Side-chain swaps in an antibody Fv modeled against human COQ4

The binder covered a largely helical, charge-rich surface of human COQ4, a mitochondrial protein of ubiquinone biosynthesis. The site drew mainly on two stretches that lie far apart in the sequence. All structures and outcomes were computed, not measured, so the predicted effects on binding still await experimental testing.

Target sequence: SDGAGPLYSHHLPTSPLQKGLLAAGSAAMALYNPYRHDMVAVLGETTGHRTLKVLRDQMRRDPEGAQILQERPRISTSTLDLGKLQSLPEGSLGREYLRFLDVNRVSPDTRAPTRFVDDEELAYVIQRYREVHDMLHTLLGMPTNILGEIVVKWFEAVQTGLPMCILGAFFGPIRLGAQSLQVLVSELIPWAVQNGRRAPCVLNLYYERRWEQSLRALREELGITAPPMHVQGLA

Starting design: VH: QVQLVQSGAEVKKPGASVKVSCKASGYTFTDYYMHWVRQAPGQGLEWMGYINPDSGGTKYAQNFQDRVTMTRDTSISTAYMELSRLRSDDTAVYYCAREGKTDYIWGSFDYWGQGTTVTVSS VL: DIVMSQSPSSLSASVGDRVTITCKSSQSVLYSRNNKNYLAWYQQKPGKSPKLLIYWASTRESGVPDRFSGSGSGTDFTLTISSLQPEDFATYYCQQYYSTWTFGQGTKLEIK

A model of the two together, with the target as the first chain:
């Protein structure tokens, strides 16, 4: 480290040279094998500093975003009351998020801890982004297949500007078949970009306070439109 | 039905600390933020801070940042406000107030405790 | 912090009068995302805790009589009591809850 102790629980201090090597290596590995989610995480942490500062600063100016930065909520199996989510009405954010987790067999705890961000507040911002990513699938109505993930990455790239989202958005389509690629380019990317521009920054949403909110009402609040087609089964 | 019942009046000397309790009933305690507001004799209302009783997260007004601690015990639906290093100008009525949920962002204070008089004198 | 200024600081009126209290914030309390003004009005009688009258600048809290109304937007707000009743003798506070929670200094309403 540069003479400072750990800034947060899992912090691994690194020199600028080490960050450069980690960024280059993780980018190469993530492009070579997109399923290396650990490499995508390393890339985001080593290249995102400037963008994270922009995101943090805009969160501070938004009333709801500032509350999130103040309270530092976490989305994990230890913080979620799954019984409460199950009891919510059909179509509520919390119920639909639980359905997303069940259908896709994912857990909020599958994300690696943040390690290479040298600012405690920015480390929280990137961790929060990772934790709410599955919520974005729920908001946009996108599955976790390759095509759905690419569409979400286009939305996230417009919303956040994070280098890892831009990389995923531009290079993810390499693995698509011709039919999926045509649909992506002609229909889904324009939709994702339009919604990304129109919606307020989704990091400014305190999802844990909104579990009871109708997903339809939340989409209307954000200006998020229905996807032009069902994406399941195309990738 | 919603009721906030505060602890009784306190007389303290300068330099001491005071801890005021606020017991909530008639609603799910962890679903609503709890705020503390004080009112010096003949003066207006002064916001002191809040606690999110679900997470324990707090925010304090700048004037109280180094002297106030807000806590809660979810098992008995009770919020606490502790003010340390008391001065004579801390003599006031201290209120707890529940933040209403009229939308999903921020709320005004829809229910208030009866108030707790804290007198600081030598 | 957003500073709230009320006027007048006190006033006297008779039963049946129309009373107007104003409140001005140092910066806008209108949130553009939902187009709502985060401003509330409270009534406090001597020896009692405050009671919420109006939220979102113009929405009456449940149980509040129709004679109380709020108006305004952005930085300038008004509480109106259309026909003053004897039980309306109190101090009235405005509060912004857009950025923290700050109160006006209060308006004492005395009935002649």
């Amino acid at each position: 480290s540069d003479g400072a102790g750990p800034l947060y629980s899992h912090h691994l201090p690194t020199s600028p040279l080490q960050k450069g090597l980690l960024a280059a290596g993780s980018a190469a590995m993530a492009l070579y094998n997109p399923y290396r989610h650990d490499m995508v995480a390393v890339l985001g942490e080593t290249t995102g500093h400037r963008t994270l500062k922009v995101l943090r600063d805009q969160m501070r100016r938004d009333p709801e975003g500032a509350q999130i930065l103040q309270e530092r909520p976490r989305i994990s199996t230890s913080t979620l009351d799954l019984g409460k989510l199950q009891s919510l009405p059909e179509g509520s954010l919390g119920r639909e998020y639980l359905r997303f987790l069940d259908v896709n067999r994912v857990s909020p705890d599958t994300r690696a801890p943040t390690r290479f961000v040298d600012d405690e507040e920015l480390a929280y911002v990137i961790q929060r982004y990772r934790e709410v990513h599955d919520m974005l699938h729920t908001l946009l109505g996108m599955p976790t297949n390759i095509l759905g993930e690419i569409v979400v990455k286009w939305f996230e790239a417009v919303q956040t500007g994070l280098p890892m989202c831009i990389l995923g958005a531009f290079f993810g389509p390499i693995r698509l078949g011709a039919q999926s690629l045509q649909v992506l380019v002609s229909e889904l990317i324009p939709w994702a970009v339009q919604n990304g521009r129109r919606a307020p920054c989704v990091l400014n949403l305190y999802y844990e306070r909104r579990w009871e909110q109708s997903l339809r009402a939340l989409r209307e609040e954000l200006g998020i439109t229905a996807p032009p087609m069902h994406v399941q089964g195309l990738a | 039905q919603v009721q906030l019942v505060q602890s009784g009046a306190e007389v303290k000397k300068p330099g001491a600390s005071v801890k005021v309790s606020c017991k909530a009933s008639g609603y799910t305690f962890t679903d609503y933020y709890m705020h503390w507001v004080r009112q010096a004799p003949g003066q207006g209302l002064e916001w002191m801070g809040y606690i999110n009783p679900d997470s324990g997260g707090t925010k304090y007004a700048q004037n109280f940042q180094d002297r106030v601690t807000m806590t809660r015990d979810t098992s008995i639906s009770t919020a606490y406000m502790e003010l340390s290093r008391l001065r004579s100008d801390d003599t006031a009525v201290y209120y707890c107030a529940r933040e209403g949920k009229t939308d999903y962002i921020w709320g005004s204070f829809d229910y208030w405790g009866q108030g707790t008089t804290v007198t600081v004198s030598s | 912090d957003i500073v709230m200024s009320q006027s007048p600081s006190s006033l006297s009126a008779s039963v049946g009068d129309r009373v107007t209290i104003t409140c001005k914030s140092s910066q806008s309390v209108l949130y553009s995302r939902n187009n709502k003004n985060y401003l509330a009005w409270y009534q406090q009688k001597p020896g009692k805790s405050p009671k919420l009258l109006i939220y979102w600048a113009s929405t009456r809290e449940s149980g509040v009589p129709d004679r109380f109304s709020g108006s305004g937007s952005g930085t300038d707000f008004t509480l109106t009591i259309s026909s003053l009743q004897p039980e309306d003798f109190a101090t009235y506070y405005c509060q912004q809850y857009y950025s923290t929670w700050t109160f006006g200094q209060g308006t004492k309403l005395e009935i002649k």

Binder residues carry the prefix H: (heavy chain) or L: (light chain), target residues have none, and numbering is sequential along each chain. At the start, H:Y33, H:Y50 and H:N52 hydrogen-bonded to E71, while H:E99 formed a salt bridge with R209 and H:D31 with K84. H:W106, L:Y31 and L:Y98 lay against P63. Each variant was made from, and compared with, the best design so far, called the template.

1. H:D54N, L:T100Y and L:W101Y together ranked better than the starting design and became the template. The swaps removed a negative charge from CDR-H2 and placed two tyrosines in CDR-L3. None of these positions held a steady target contact before or after, and H:Y33 lost its packing against Q67, so the contacts did not explain the gain.

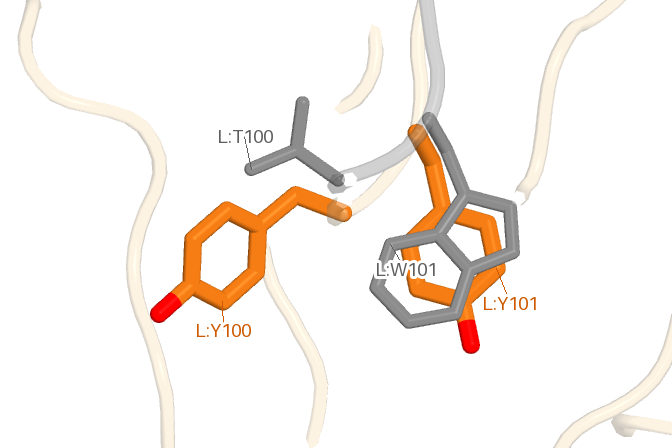
L:T100Y and L:W101Y, with old side chains in gray and new ones in orange; target residues, blue in the close-ups, are too distant to appear here. Here and below, any dashes link polar atoms that lie close in one sampled model; only those that persist from model to model count as bonds in the text.

2. With H:N52H and L:Y31T, the design came out far behind in the prediction. In the template, H:N52 hydrogen-bonded to E71, and L:Y31 bonded to D62 while resting against D62 and P63. The variant could not be placed reliably on the target. A bulkier histidine may have fitted poorly beside E71, or threonine may have lacked the reach of tyrosine.

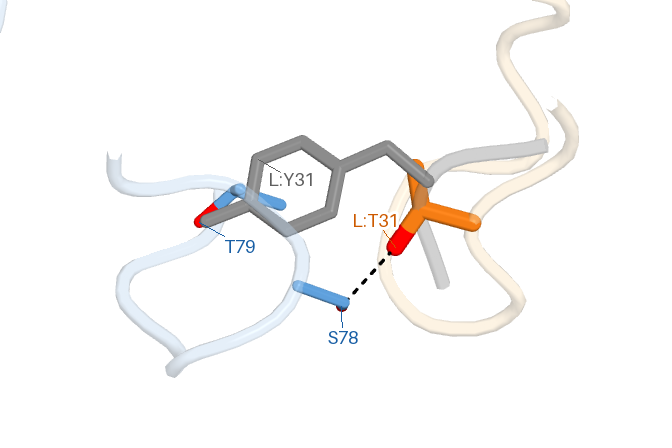
L:Y31T with target S78 and T79, the template superimposed on the variant's pose.

3. H:K101R and H:T102Y ranked slightly worse and were not kept. Arginine preserved the lysine's salt bridge with E212 and added a hydrogen bond to the R209 backbone, while neither residue at H:102 engaged the target steadily. The extra bond thus brought no net benefit to the pair.

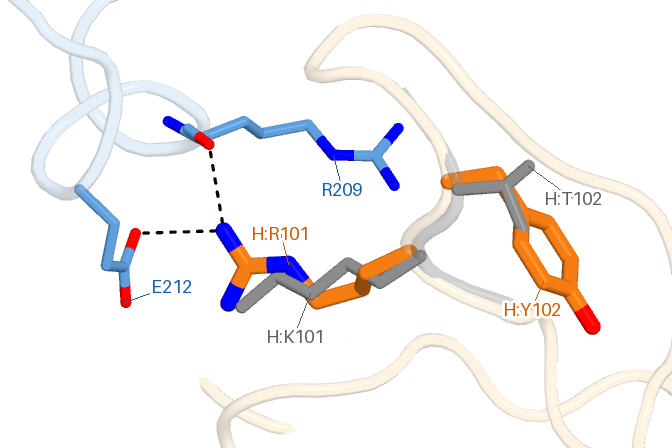
H:K101R and H:T102Y with target R209 and E212.

4. The variant carrying H:N54D, H:G57Y and L:Y100T was expected to be a much weaker binder. None of these positions had a steady contact in the template, yet the modeled binding mode became uncertain. Two swaps restored starting residues, and the third put a large ring in place of a CDR-H2 glycine. That may have strained the loop, although its effect was not isolated.

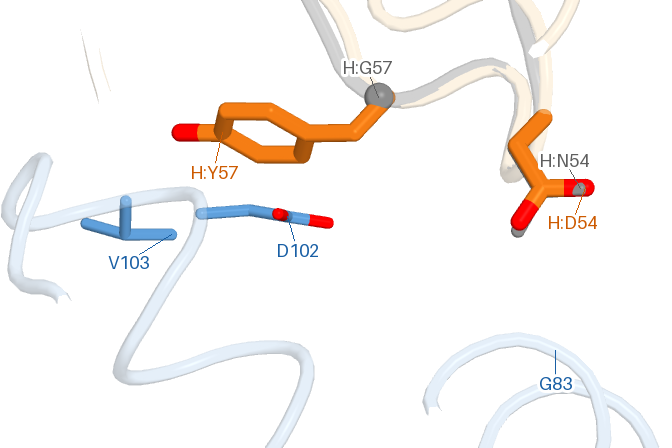
H:G57Y and H:N54D with target G83, D102 and V103, the template superimposed on the variant's pose.

5. Combining H:N52K, H:T58L and H:W106D gave a far worse ranking. The replaced residues had bonded to E71, bonded through the backbone to Q70, and covered P63 and E64, respectively. No dependable pose emerged. Exchanging tryptophan for a small acid beside E64 plausibly cost packing and added repulsion, but the other swaps may also have contributed.

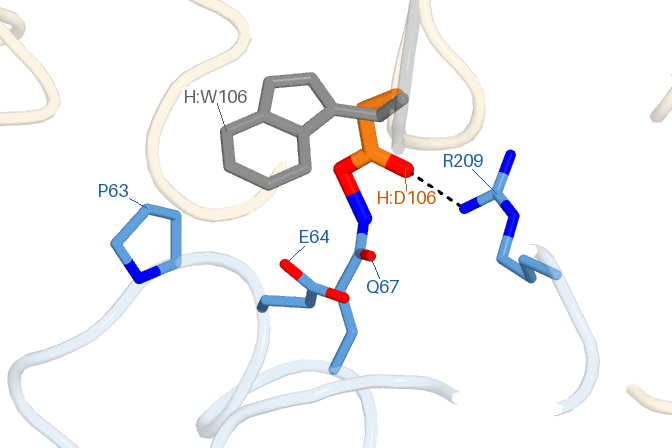
H:W106D with target P63, E64, Q67 and R209.

6. H:T102P, H:D103N, H:S108Y and L:Y100W came out ahead in the prediction, and all four entered the template. L:W100 lay against A66, Q67 and Q70, whereas the tyrosine had made no steady contact. The heavy-chain positions had none before or after, and H:I105 lost its contacts with E64 and R209. The broad indole ring probably suited this helix face, though this variant alone could not assign the credit.

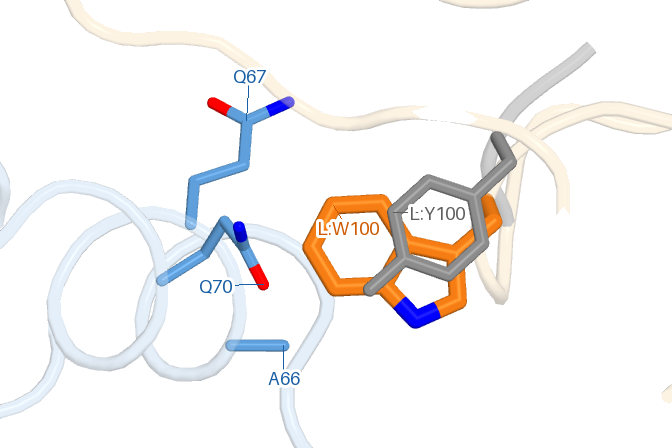
L:Y100W with target A66, Q67 and Q70.

7. H:P102T with H:I105F ranked about level with the template, which was retained. Phenylalanine reached E221, where isoleucine had no lasting contact, and H:102 remained unengaged. A nonpolar ring against a charged side chain may have offered little.

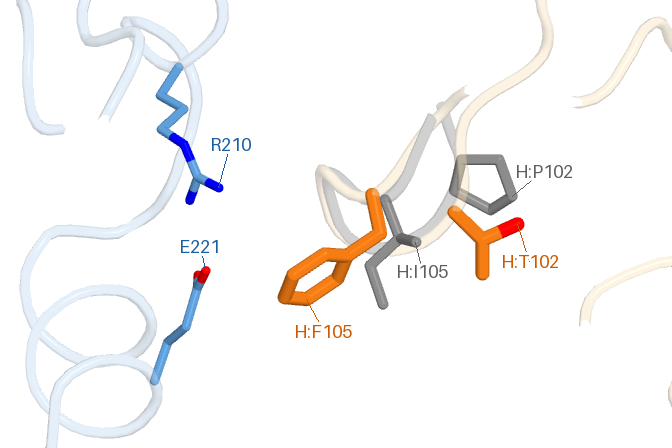
H:I105F and H:P102T with target R210 and E221.

8. H:P102T, H:I105F and L:W100Y ranked far worse. The model no longer settled on a reliable pose. Only L:W100Y separated this design from variant 7, so the tryptophan mattered in this background, probably through its coverage of A66, Q67 and Q70. Tyrosine had been tolerated in variant 1, which suggested that the requirement depended on the CDR-H3 sequence.

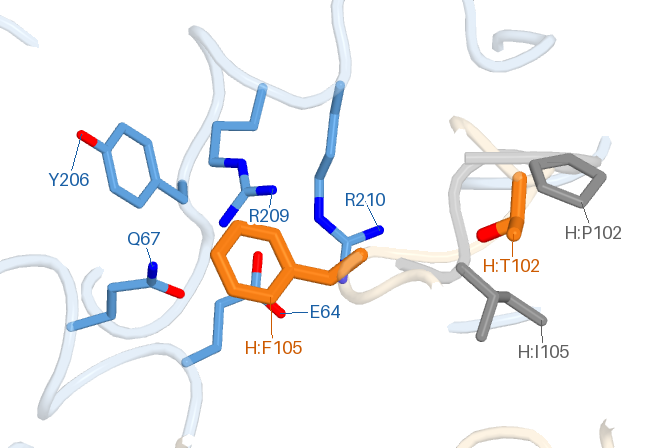
H:I105F and H:P102T with target E64, Q67, Y206, R209 and R210, the template superimposed on the variant's pose.

9. The single swap L:Y97H was expected to give a stronger binder and was carried forward. Neither tyrosine nor histidine touched the target consistently at this CDR-L3 position. An indirect effect on loop shape was possible, but the contacts offered no explanation.

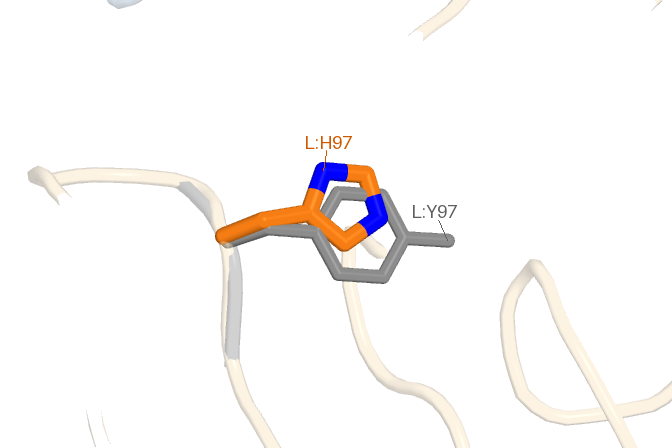
L:Y97H, with no target residue near enough to be drawn.

10. H:I105F, L:H97Y and L:W100Y fell far behind in the prediction. Of the replaced residues, only L:W100 had steadily touched the target, and the variant's placement was unreliable. The result echoed variant 8 and again pointed to the lost indole, although removing L:H97 may have added to the cost.

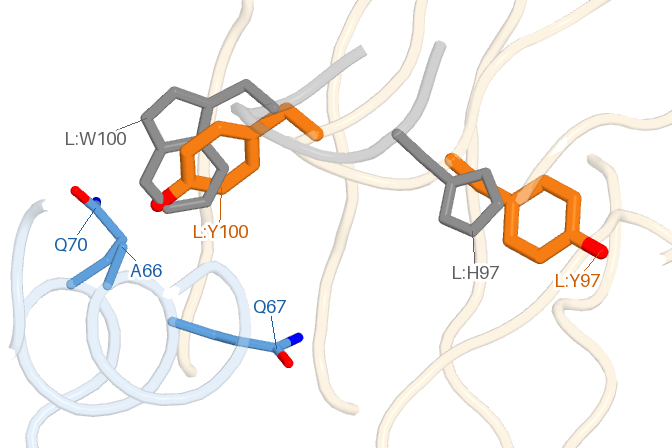
L:W100Y and L:H97Y with target A66, Q67 and Q70.

11. H:P102G, H:I105F and L:H97Y were expected to give a weaker binder. H:F105 gained contact with E64, and salt bridges formed from H:K101 to E212 and from L:R33 to D62. However, H:Y104 lost its bond to the Q213 backbone, H:W106 left Y206, and L:Y38 left P63. Either a more flexible CDR-H3 or the loss of L:H97 could have accounted for the decline.

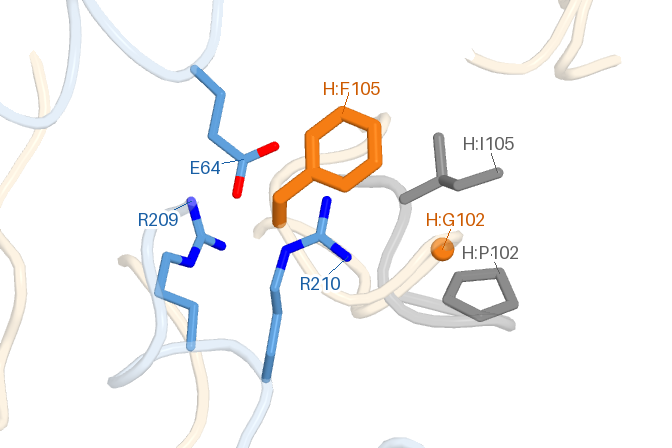
H:I105F and H:P102G with target E64, R209 and R210, the template superimposed on the variant's pose.

12. L:R33A and L:Y98W left the ranking essentially unchanged and were not adopted. Alanine still touched P200 but gave up the salt bridges with E64 and E221, a loss perhaps offset by removing a positive charge near R210. L:W98 rested on P63 as the tyrosine had. Elsewhere, H:Y33 gained contact with Q67, L:Y101 lost its bond to Q67, and L:Y31 no longer touched P63.

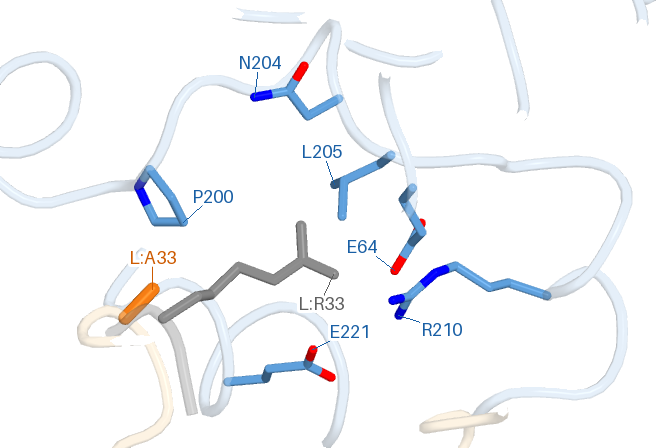
L:R33A with target E64, P200, N204, L205, R210 and E221.

13. H:S55T, H:P102T and H:I105Y came out about even with the template, which stayed. Unlike isoleucine, H:Y105 lay against E221 and hydrogen-bonded to it, while the other two positions remained unengaged. New contacts formed with R210 and L205, but L:R33 lost its salt bridge with E221, and H:Y33 and H:W106 lost contact with Y206. Gains and losses may have canceled.

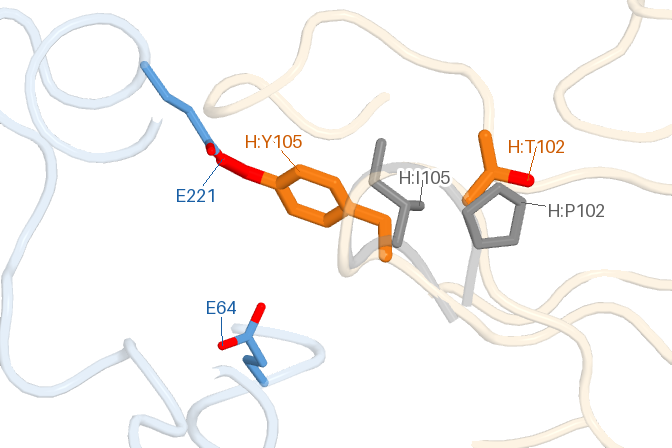
H:I105Y and H:P102T with target E64 and E221.

14. H:P102T, H:I105Y and L:H97Y ranked about the same as the template and did not replace it. H:Y105 again bonded to E221 as L:R33 lost that partner, suggesting an exchange of interactions with little net gain. Removing L:H97 carried no evident cost in this combination, so its benefit may have depended on context.

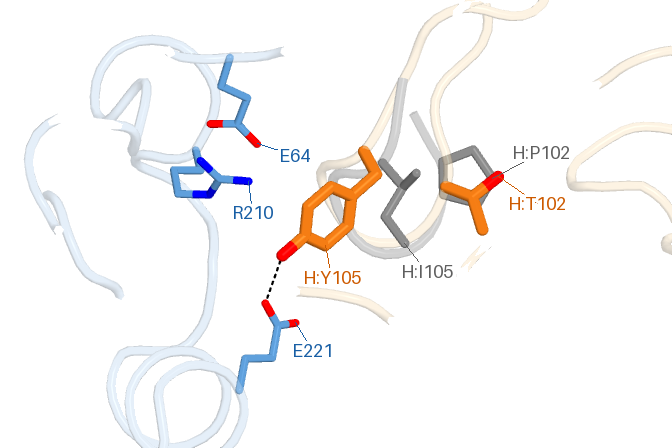
H:I105Y and H:P102T with target E64, R210 and E221.

Variant 9 was the best design overall, ranking far better than the start, with a confidently predicted interface. It carried H:D54N, H:T102P, H:D103N, H:S108Y, L:Y97H, L:T100W and L:W101Y.

Final design: VH: QVQLVQSGAEVKKPGASVKVSCKASGYTFTDYYMHWVRQAPGQGLEWMGYINPNSGGTKYAQNFQDRVTMTRDTSISTAYMELSRLRSDDTAVYYCAREGKPNYIWGYFDYWGQGTTVTVSS VL: DIVMSQSPSSLSASVGDRVTITCKSSQSVLYSRNNKNYLAWYQQKPGKSPKLLIYWASTRESGVPDRFSGSGSGTDFTLTISSLQPEDFATYYCQQHYSWYTFGQGTKLEIK

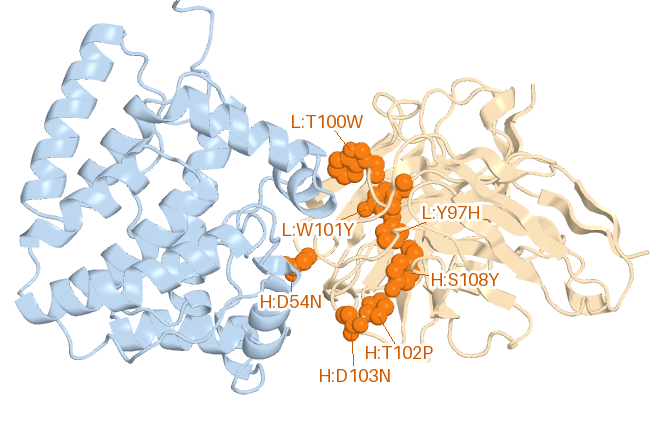
The whole final complex, with the target in pale blue, the binder in pale orange and side chains that differ from the start as orange spheres.

The predictions favored aromatic side chains spread over this charged surface, supported by polar contacts. The clearest preference was for tryptophan at L:100, against A66, Q67 and Q70. In the final model, L:Y31, L:Y38 and L:Y98 surrounded P63, H:W106 spanned E64, Y206 and R209, and H:Y104 covered R210, E212 and Q213. Hydrogen-bonding side chains at H:33, H:50 and H:52 met E71, and acids at H:31 and H:99 paired with K84 and R209. Histidine at L:97 helped in one background without a steady contact.

The predictions disfavored returning L:W100 to tyrosine. They also disfavored combinations that replaced H:N52 along with L:Y31 or H:W106, or that added bulk at H:57, although none of those swaps was tested alone. Variants that added contacts from H:101 or H:105 showed no predicted advantage.